# Varying an antibody Fv against a UPF0033 domain protein

An aspartate on one of the target's strands lay at the centre of the binding site, where the antibody's first and second heavy-chain loops both reached it. The target was a UPF0033 domain-containing protein from Bacillota. Every structure and binding verdict here came from computation, not experiment.

Target sequence: MAVVDLDTLGLTCPFPLIKVQKKMAELSAGDVLRVETDCISATENIPNWAQKMQYPCQVKKIGSGRWEITVTKK

Starting Fv: VH: QVQLQESGPGLVKPSETLSLTCTVSGFSISDFRLHWVRQAPGKGLEWLGVIRINGKTHYNTPFTSRLTISVDTSKNQFSLKLSSVTAADTAVYYCARSVSSALGHWGQGTLVTVSS VL: EIVLTQSPDFQSVTPKEKVTITCRASQSVESALHWYQQKPDQSPKLLIKHADRLQSGIPSRFSGSGSGTDFTLTINSLEAEDAATYYCQQSDSNPDTFGQGTKLEIK

Predicted structure:
């Protein structure tokens, strides 16, 4: 199990989700992707996608206009 | 396996430009925000600025007219240039990578002395 | 700019004792407050991120708490290797800022 960080700060939607999808394809089952974003739409789009993939996902606010989204690959 | 290492001249004359390079390994500099922080001898940490993955920079207020941070993605390097230096710019300079907005990985630091 | 004020500036401490260092922000930084340890001639080392999240590899005797403007770093049972300077840093608003530092020495 590895924890992999992905910084998407400054990217407008849909690019945070696109980066998440590409990076998740490189990961193995049990790996965790930790995503940082300042795009509020990503806090809905990434979890929605993760749910479709049956990947556990959590969103945490980590500052003003900043969120951390964790996605676990299954 | 994530590593950052500063390099550049240790001595710079007053009024000239201080130029440093940070070489990184274990990650692509285009994927993370990258920072410069300095520490004058015996003093605290001073944040200088950041370059974001979209190439935008933000500099600490006293440095906005003198500081340039840039990247060279082909070499996996980013750099600092500080113009018109004085003795007050003598410090250990660190490059760092932020993760979840915290500075999780730091270079070893390099001392730059500004002296005639 | 957000000013971070640490207390105390300096503390001489006995091993095995509990140590508390505080950091106060001039305005709310929510939970975007991080703690670093720096030993002489070394780079800073991240201990705690986002007020209370202990970094992997950091001993469990270190803990953090707080939100908004008032934050605390606690060392539950001080060890000799904990003699260092400790800094808080906020990342809620650019420019990022550091506290002035708290130096801990062993009695």

Numbering runs sequentially along each chain, not by an antibody scheme. The aspartate was target D7. Nearby, the target offered acidic D5, E36 and E68, hydrophobic L9, L11 and I62, and basic residues including K19, R34, K60 and R66. Each step mutated the best design so far, called the reference, and was compared with it.

## Step 1: VH S28D

With VH S28D, the Fv was predicted to bind about as tightly as the reference. Neither serine nor aspartate at this CDR-H1 position kept a lasting contact with the target, so the added charge apparently had no partner. The starting design remained the reference.

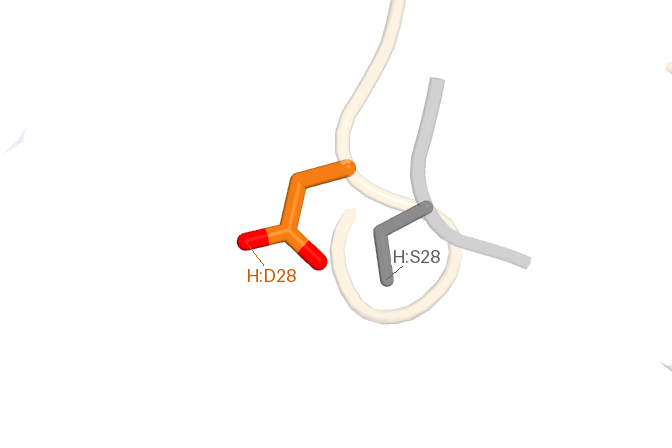
VH S28D, with the old side chain gray and the new one orange; target residues, blue in close-ups, were too distant to draw here. Here and below, any dashes link polar atoms that lie close in one sampled model; the description keeps to bonds found in a majority of the models.

## Step 2: VH R33Q

The variant assessed next was VH R33Q, and its predicted binding was far weaker. In CDR-H1, the arginine had formed salt bridges with target D7 and E36, lain against D7 and L9, and made a backbone hydrogen bond to D7. The mutant could not be placed reliably on the target. Neutral glutamine cannot balance those acids, which probably accounted for the loss, and arginine stayed.

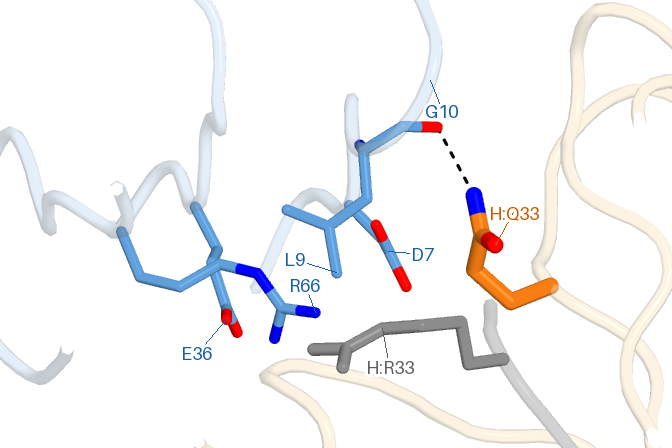
VH R33Q among target D7, L9, G10, E36 and R66.

## Step 3: VL A32R

The thing to know about VL A32R was that it greatly weakened the modelled interaction. The CDR-L1 alanine had only grazed target I62, and with arginine no dependable binding geometry emerged. A long, positive side chain may have been both crowded and repelled near target R66. The mutation was dropped.

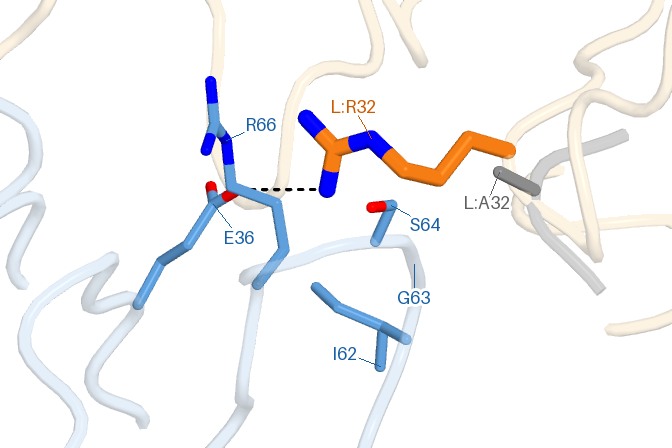
VL A32R near target E36, I62, G63, S64 and R66.

## Step 4: VH R52Y

Set against the reference, VH R52Y was judged better in computed binding. The CDR-H2 arginine had hardly reached target L9, whereas tyrosine rested against it. An aromatic ring offers a leucine a broad nonpolar face, which plausibly suited this loop better than a flexible, charged group. This variant became the reference.

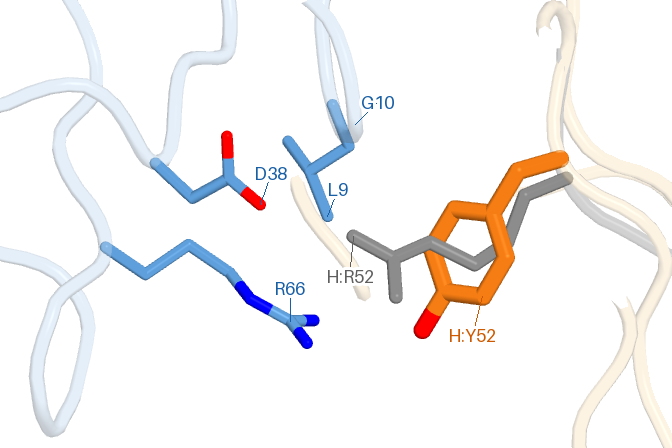
VH R52Y beside target L9, G10, D38 and R66.

## Step 5: VH I53V

VH I53V was expected to bind more weakly than the reference. Like isoleucine, valine at this CDR-H2 position sat against target T8 and L11. Elsewhere, VH S30 gained a backbone hydrogen bond to target K19, and VH D31 gained contacts with target L6 and the D7 backbone. The shorter valine may have fitted less snugly, but the contacts did not explain the decline. The reference was unchanged.

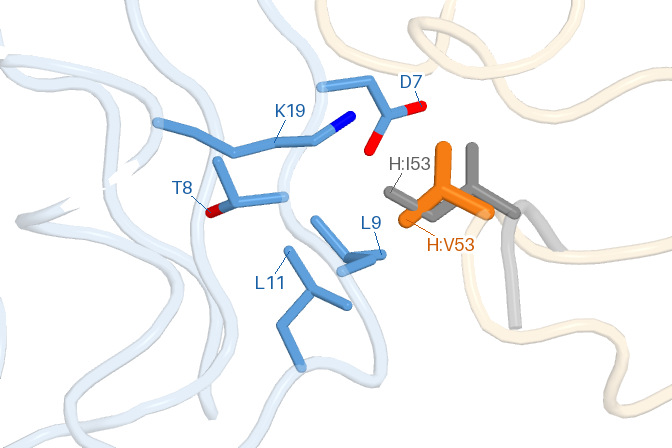
VH I53V with target D7, T8, L9, L11 and K19.

## Step 6: VL R53E

Next under evaluation was VL R53E, which gave a far tighter predicted binder. The CDR-L2 arginine had formed a salt bridge with target E68, but sat close to the target's positive R34 and K60. Glutamate paired with K60 instead, at the price of lying near E68. This patch thus seemed, on balance, to prefer a negative partner, a reminder to weigh a salt bridge against its surrounding charges. The mutation was carried forward.

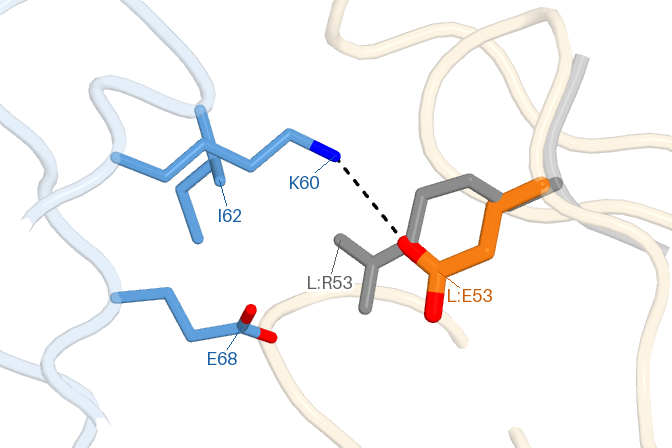
VL R53E facing target K60, I62 and E68.

## Step 7: VH I53V

On this updated Fv, VH I53V was again predicted to loosen binding. Valine kept its contact with target L11 but lost the one with T8, consistent with a shorter reach. VH S30 gained a backbone hydrogen bond to target K19 and VH R33 settled against target D7, evidently without making up the difference. The reference kept isoleucine.

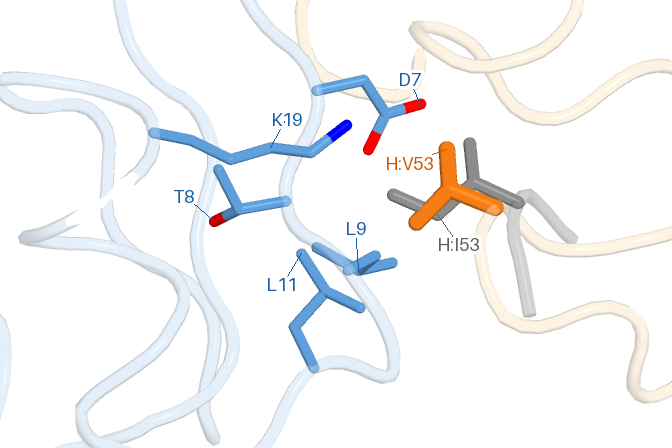
VH I53V alongside target D7, T8, L9, L11 and K19.

## Step 8: VH S28D, F32S and I53V

This variant combined VH S28D, F32S and I53V, and its predicted binding was stronger than the reference's. VH D28 just reached target K23, where serine had made no lasting contact. VH F32 had lain against target D5 and D7, while its replacement only brushed D7. VH V53 contacted target D7 as well as T8 and L11.

Nearby, VH D31 gained packing against target L6, a backbone-to-backbone hydrogen bond with D7 and a salt bridge with K23. VH R33 lost its backbone hydrogen bond to target D7, and VH R97 its salt bridge with target D5.

Valine alone had hurt this same reference, so the gain presumably depended on one or both CDR-H1 mutations, perhaps because the loop could settle closer. All three entered the reference.

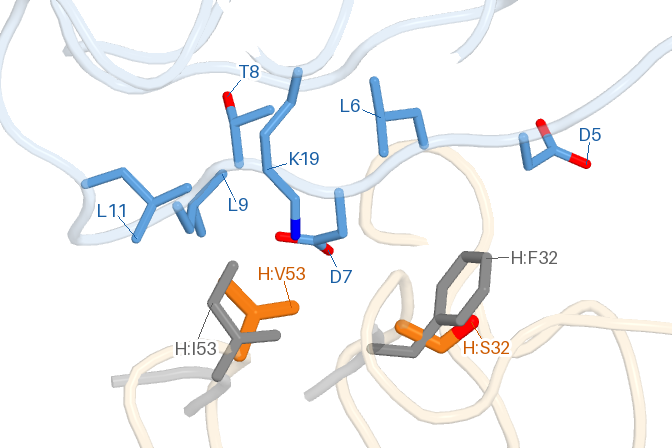
VH I53V and F32S with target D5, L6, D7, T8, L9, L11 and K19.

## Step 9: VH S100D

The main point about VH S100D was that it sharply weakened the computed interaction. The CDR-H3 serine had nestled against target E68 and hydrogen-bonded to it. Aspartate touched target R34, I62 and E68, but gave up that bond and brought negative charge near E36 and E68. The salt bridge from VL K49 to target E68 also vanished. Repulsion was the likely cause, and serine was retained.

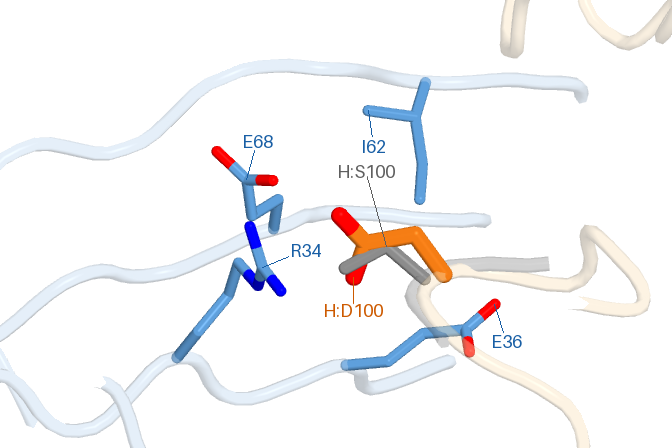
VH S100D among target R34, E36, I62 and E68.

## Step 10: VL A32W

Compared with the reference, VL A32W was judged worse in predicted binding. Alanine had skimmed target I62 and G63, whereas tryptophan pressed against both and against R66. VH S100 gained a backbone hydrogen bond to target E36 but lost its packing against E68. VH S101 lost its backbone bond to target E36, and VL E30 its salt bridge with target K61. As with arginine here, bulk seemed to disturb the fit, so alanine stayed.

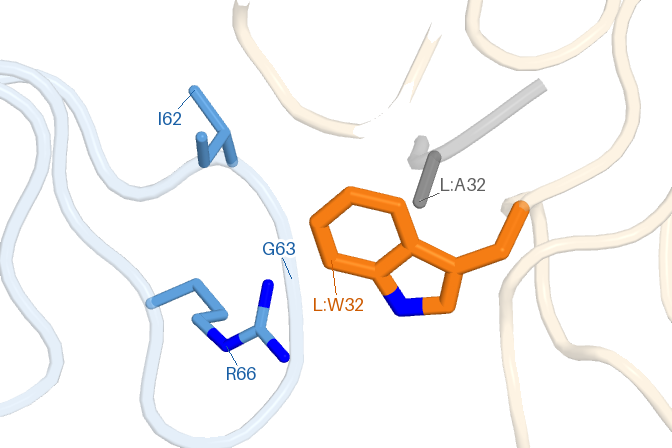
VL A32W next to target I62, G63 and R66.

## Step 11: VH D28S, V99I and S100T

With VH D28S, V99I and S100T together, the Fv was expected to bind about as tightly as the reference. VH residue 28 still only grazed target K23, and isoleucine met target D5 as valine had. Threonine preserved the hydrogen bond to target E68 and added contact with R34. Keeping a hydroxyl probably distinguished it from aspartate, although opposing effects among the mutations could have cancelled. None was adopted.

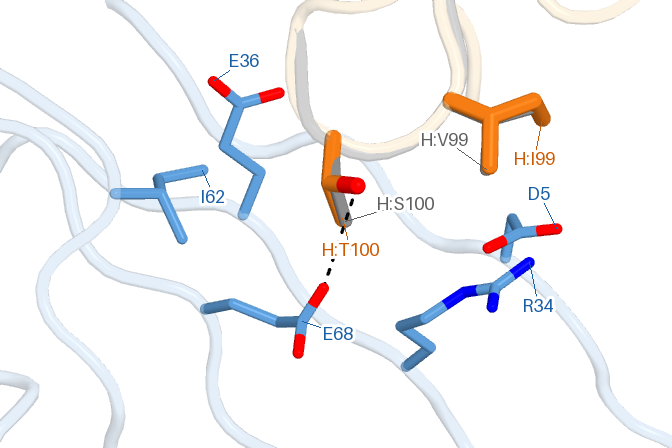
VH S100T and V99I with target D5, R34, E36, I62 and E68.

## Step 12: VH S98N

Evaluating VH S98N gave a binder of about the same predicted strength as the reference. The CDR-H3 serine had scarcely met target D7, while asparagine hydrogen-bonded to target E36. VH R33 regained its backbone bond to target D7, but VH N54 lost its bond to the target G10 backbone, and VL K49 its salt bridge with target E68. Gains and losses appeared to balance, and the reference stood.

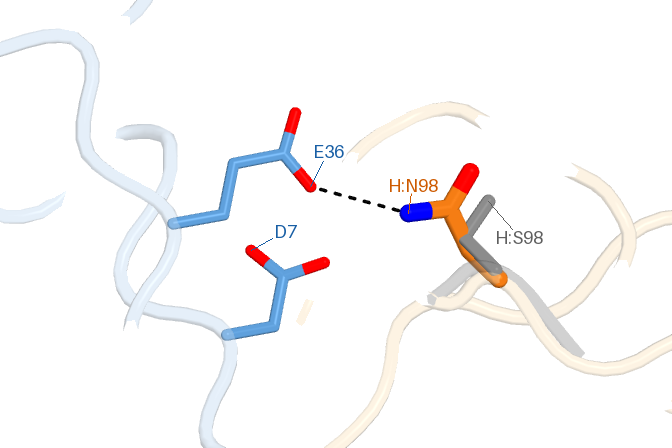
VH S98N near target D7 and E36.

## Step 13: VL K49N

As for VL K49N, it bound much like the reference in the prediction. This framework lysine had paired with target E68 while lying near the like-charged R34. Asparagine made no lasting contact, and VH S100 gained a hydrogen bond to target R34 while losing its packing against E68. Removing an attraction and a repulsion together may have been an even trade. Lysine was kept.

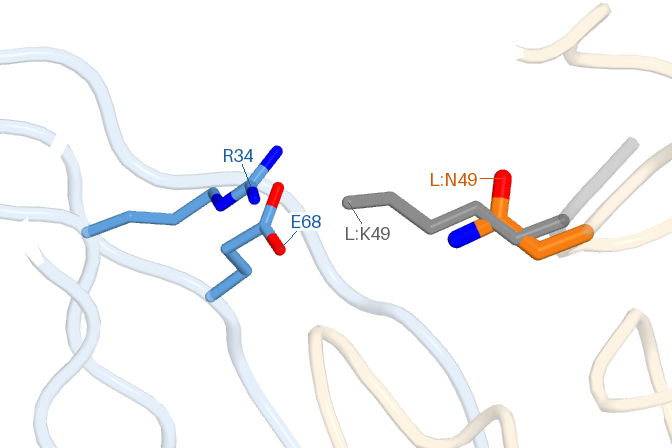
VL K49N beside target R34 and E68.

## Step 14: VH S30G, VH R97G and VL E30L

The variant assessed here carried VH S30G, VH R97G and VL E30L, and its modelled binding was weaker. VH G30 kept the backbone hydrogen bond to target K19, while VH G97 lost a marginal contact with target D5. In CDR-L1, leucine lay against target G63, giving up glutamate's salt bridge with K61 and its contacts with S64.

New contacts from VH N54 to target G10 and from VL S91 to target R66 did not compensate. The lost polar contacts or extra flexibility from the glycines could have been responsible, but no mutation was tested alone. All were discarded.

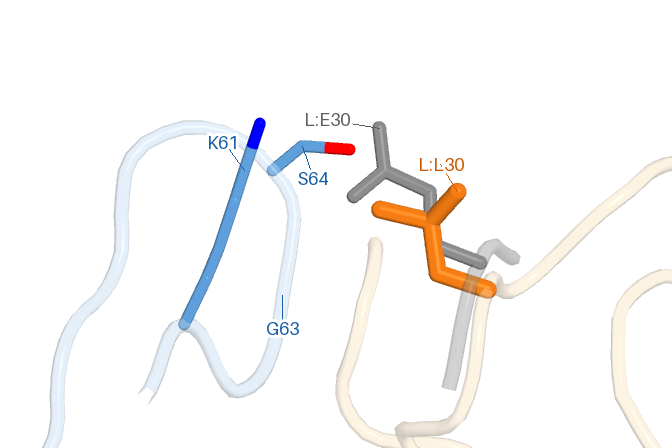
VL E30L with target K61, G63 and S64.

## Step 15: VH R33I

What mattered about VH R33I was that it severely weakened the predicted interaction. Arginine had bridged target D7 and E36 and lain against L9, whereas the isoleucine variant yielded no trustworthy model of the complex. With polar and hydrophobic replacements both faring badly, arginine's charge and reach seemed to be what counted, despite the nearby target R66. It remained in place.

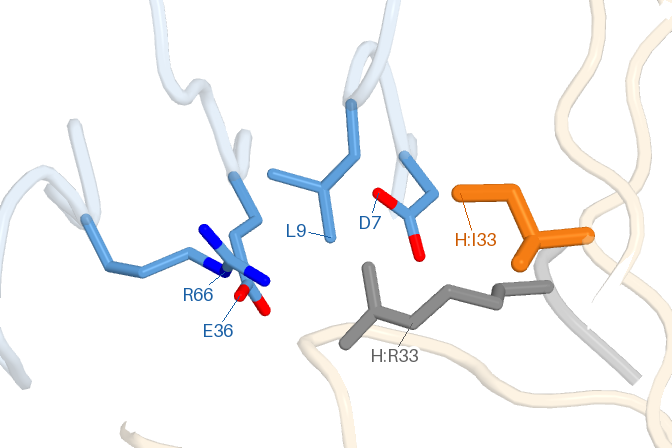
VH R33I among target D7, L9, E36 and R66.

## Step 16: VH L34G

Weighed against the reference, VH L34G was judged about equivalent in computed binding. Although next to VH R33, neither leucine nor glycine made a lasting target contact, which probably explained the indifference. The comparison did not establish whether the Fv would fold as well, and the mutation was not kept.

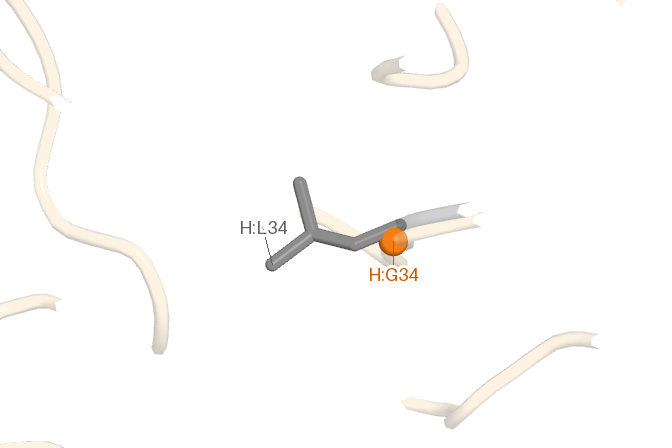
VH L34G, with no target residue near enough to draw.

## The final design and what the target wanted

The best design was the one from step 8, carrying VH S28D, F32S, R52Y and I53V with VL R53E. It was predicted to bind far better than the start, with a confidently modelled interface.

Final Fv: VH: QVQLQESGPGLVKPSETLSLTCTVSGFDISDSRLHWVRQAPGKGLEWLGVIYVNGKTHYNTPFTSRLTISVDTSKNQFSLKLSSVTAADTAVYYCARSVSSALGHWGQGTLVTVSS VL: EIVLTQSPDFQSVTPKEKVTITCRASQSVESALHWYQQKPDQSPKLLIKHADELQSGIPSRFSGSGSGTDFTLTINSLEAEDAATYYCQQSDSNPDTFGQGTKLEIK

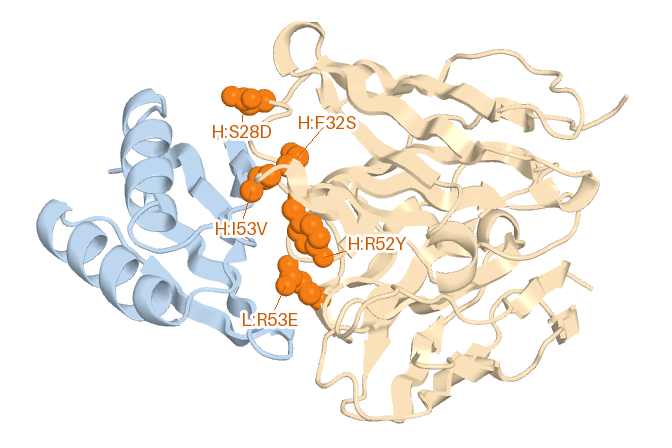
The whole final complex, with the target pale blue, the binder pale orange and side chains that differ from the start as orange spheres.

The predictions favored arginine at VH 33 to span target D7 and E36, tyrosine at VH 52 against target L9, and glutamate at VL 53 facing target K60. Small hydroxyl side chains at VH 100 and 101 suited the acidic target E68 and E36. The best model also placed acids at VH 31, for target K19 and K23, and at VL 30, for target K61. A branched hydrophobic residue at VH 53 covered target T8 and L11, with valine coming out ahead only alongside the CDR-H1 mutations.

The predictions argued against neutral replacements at VH 33, negative charge at VH 100 and bulk at VL 32. Overall, they favored side chains that matched the local charge and left room for their neighbours' contacts.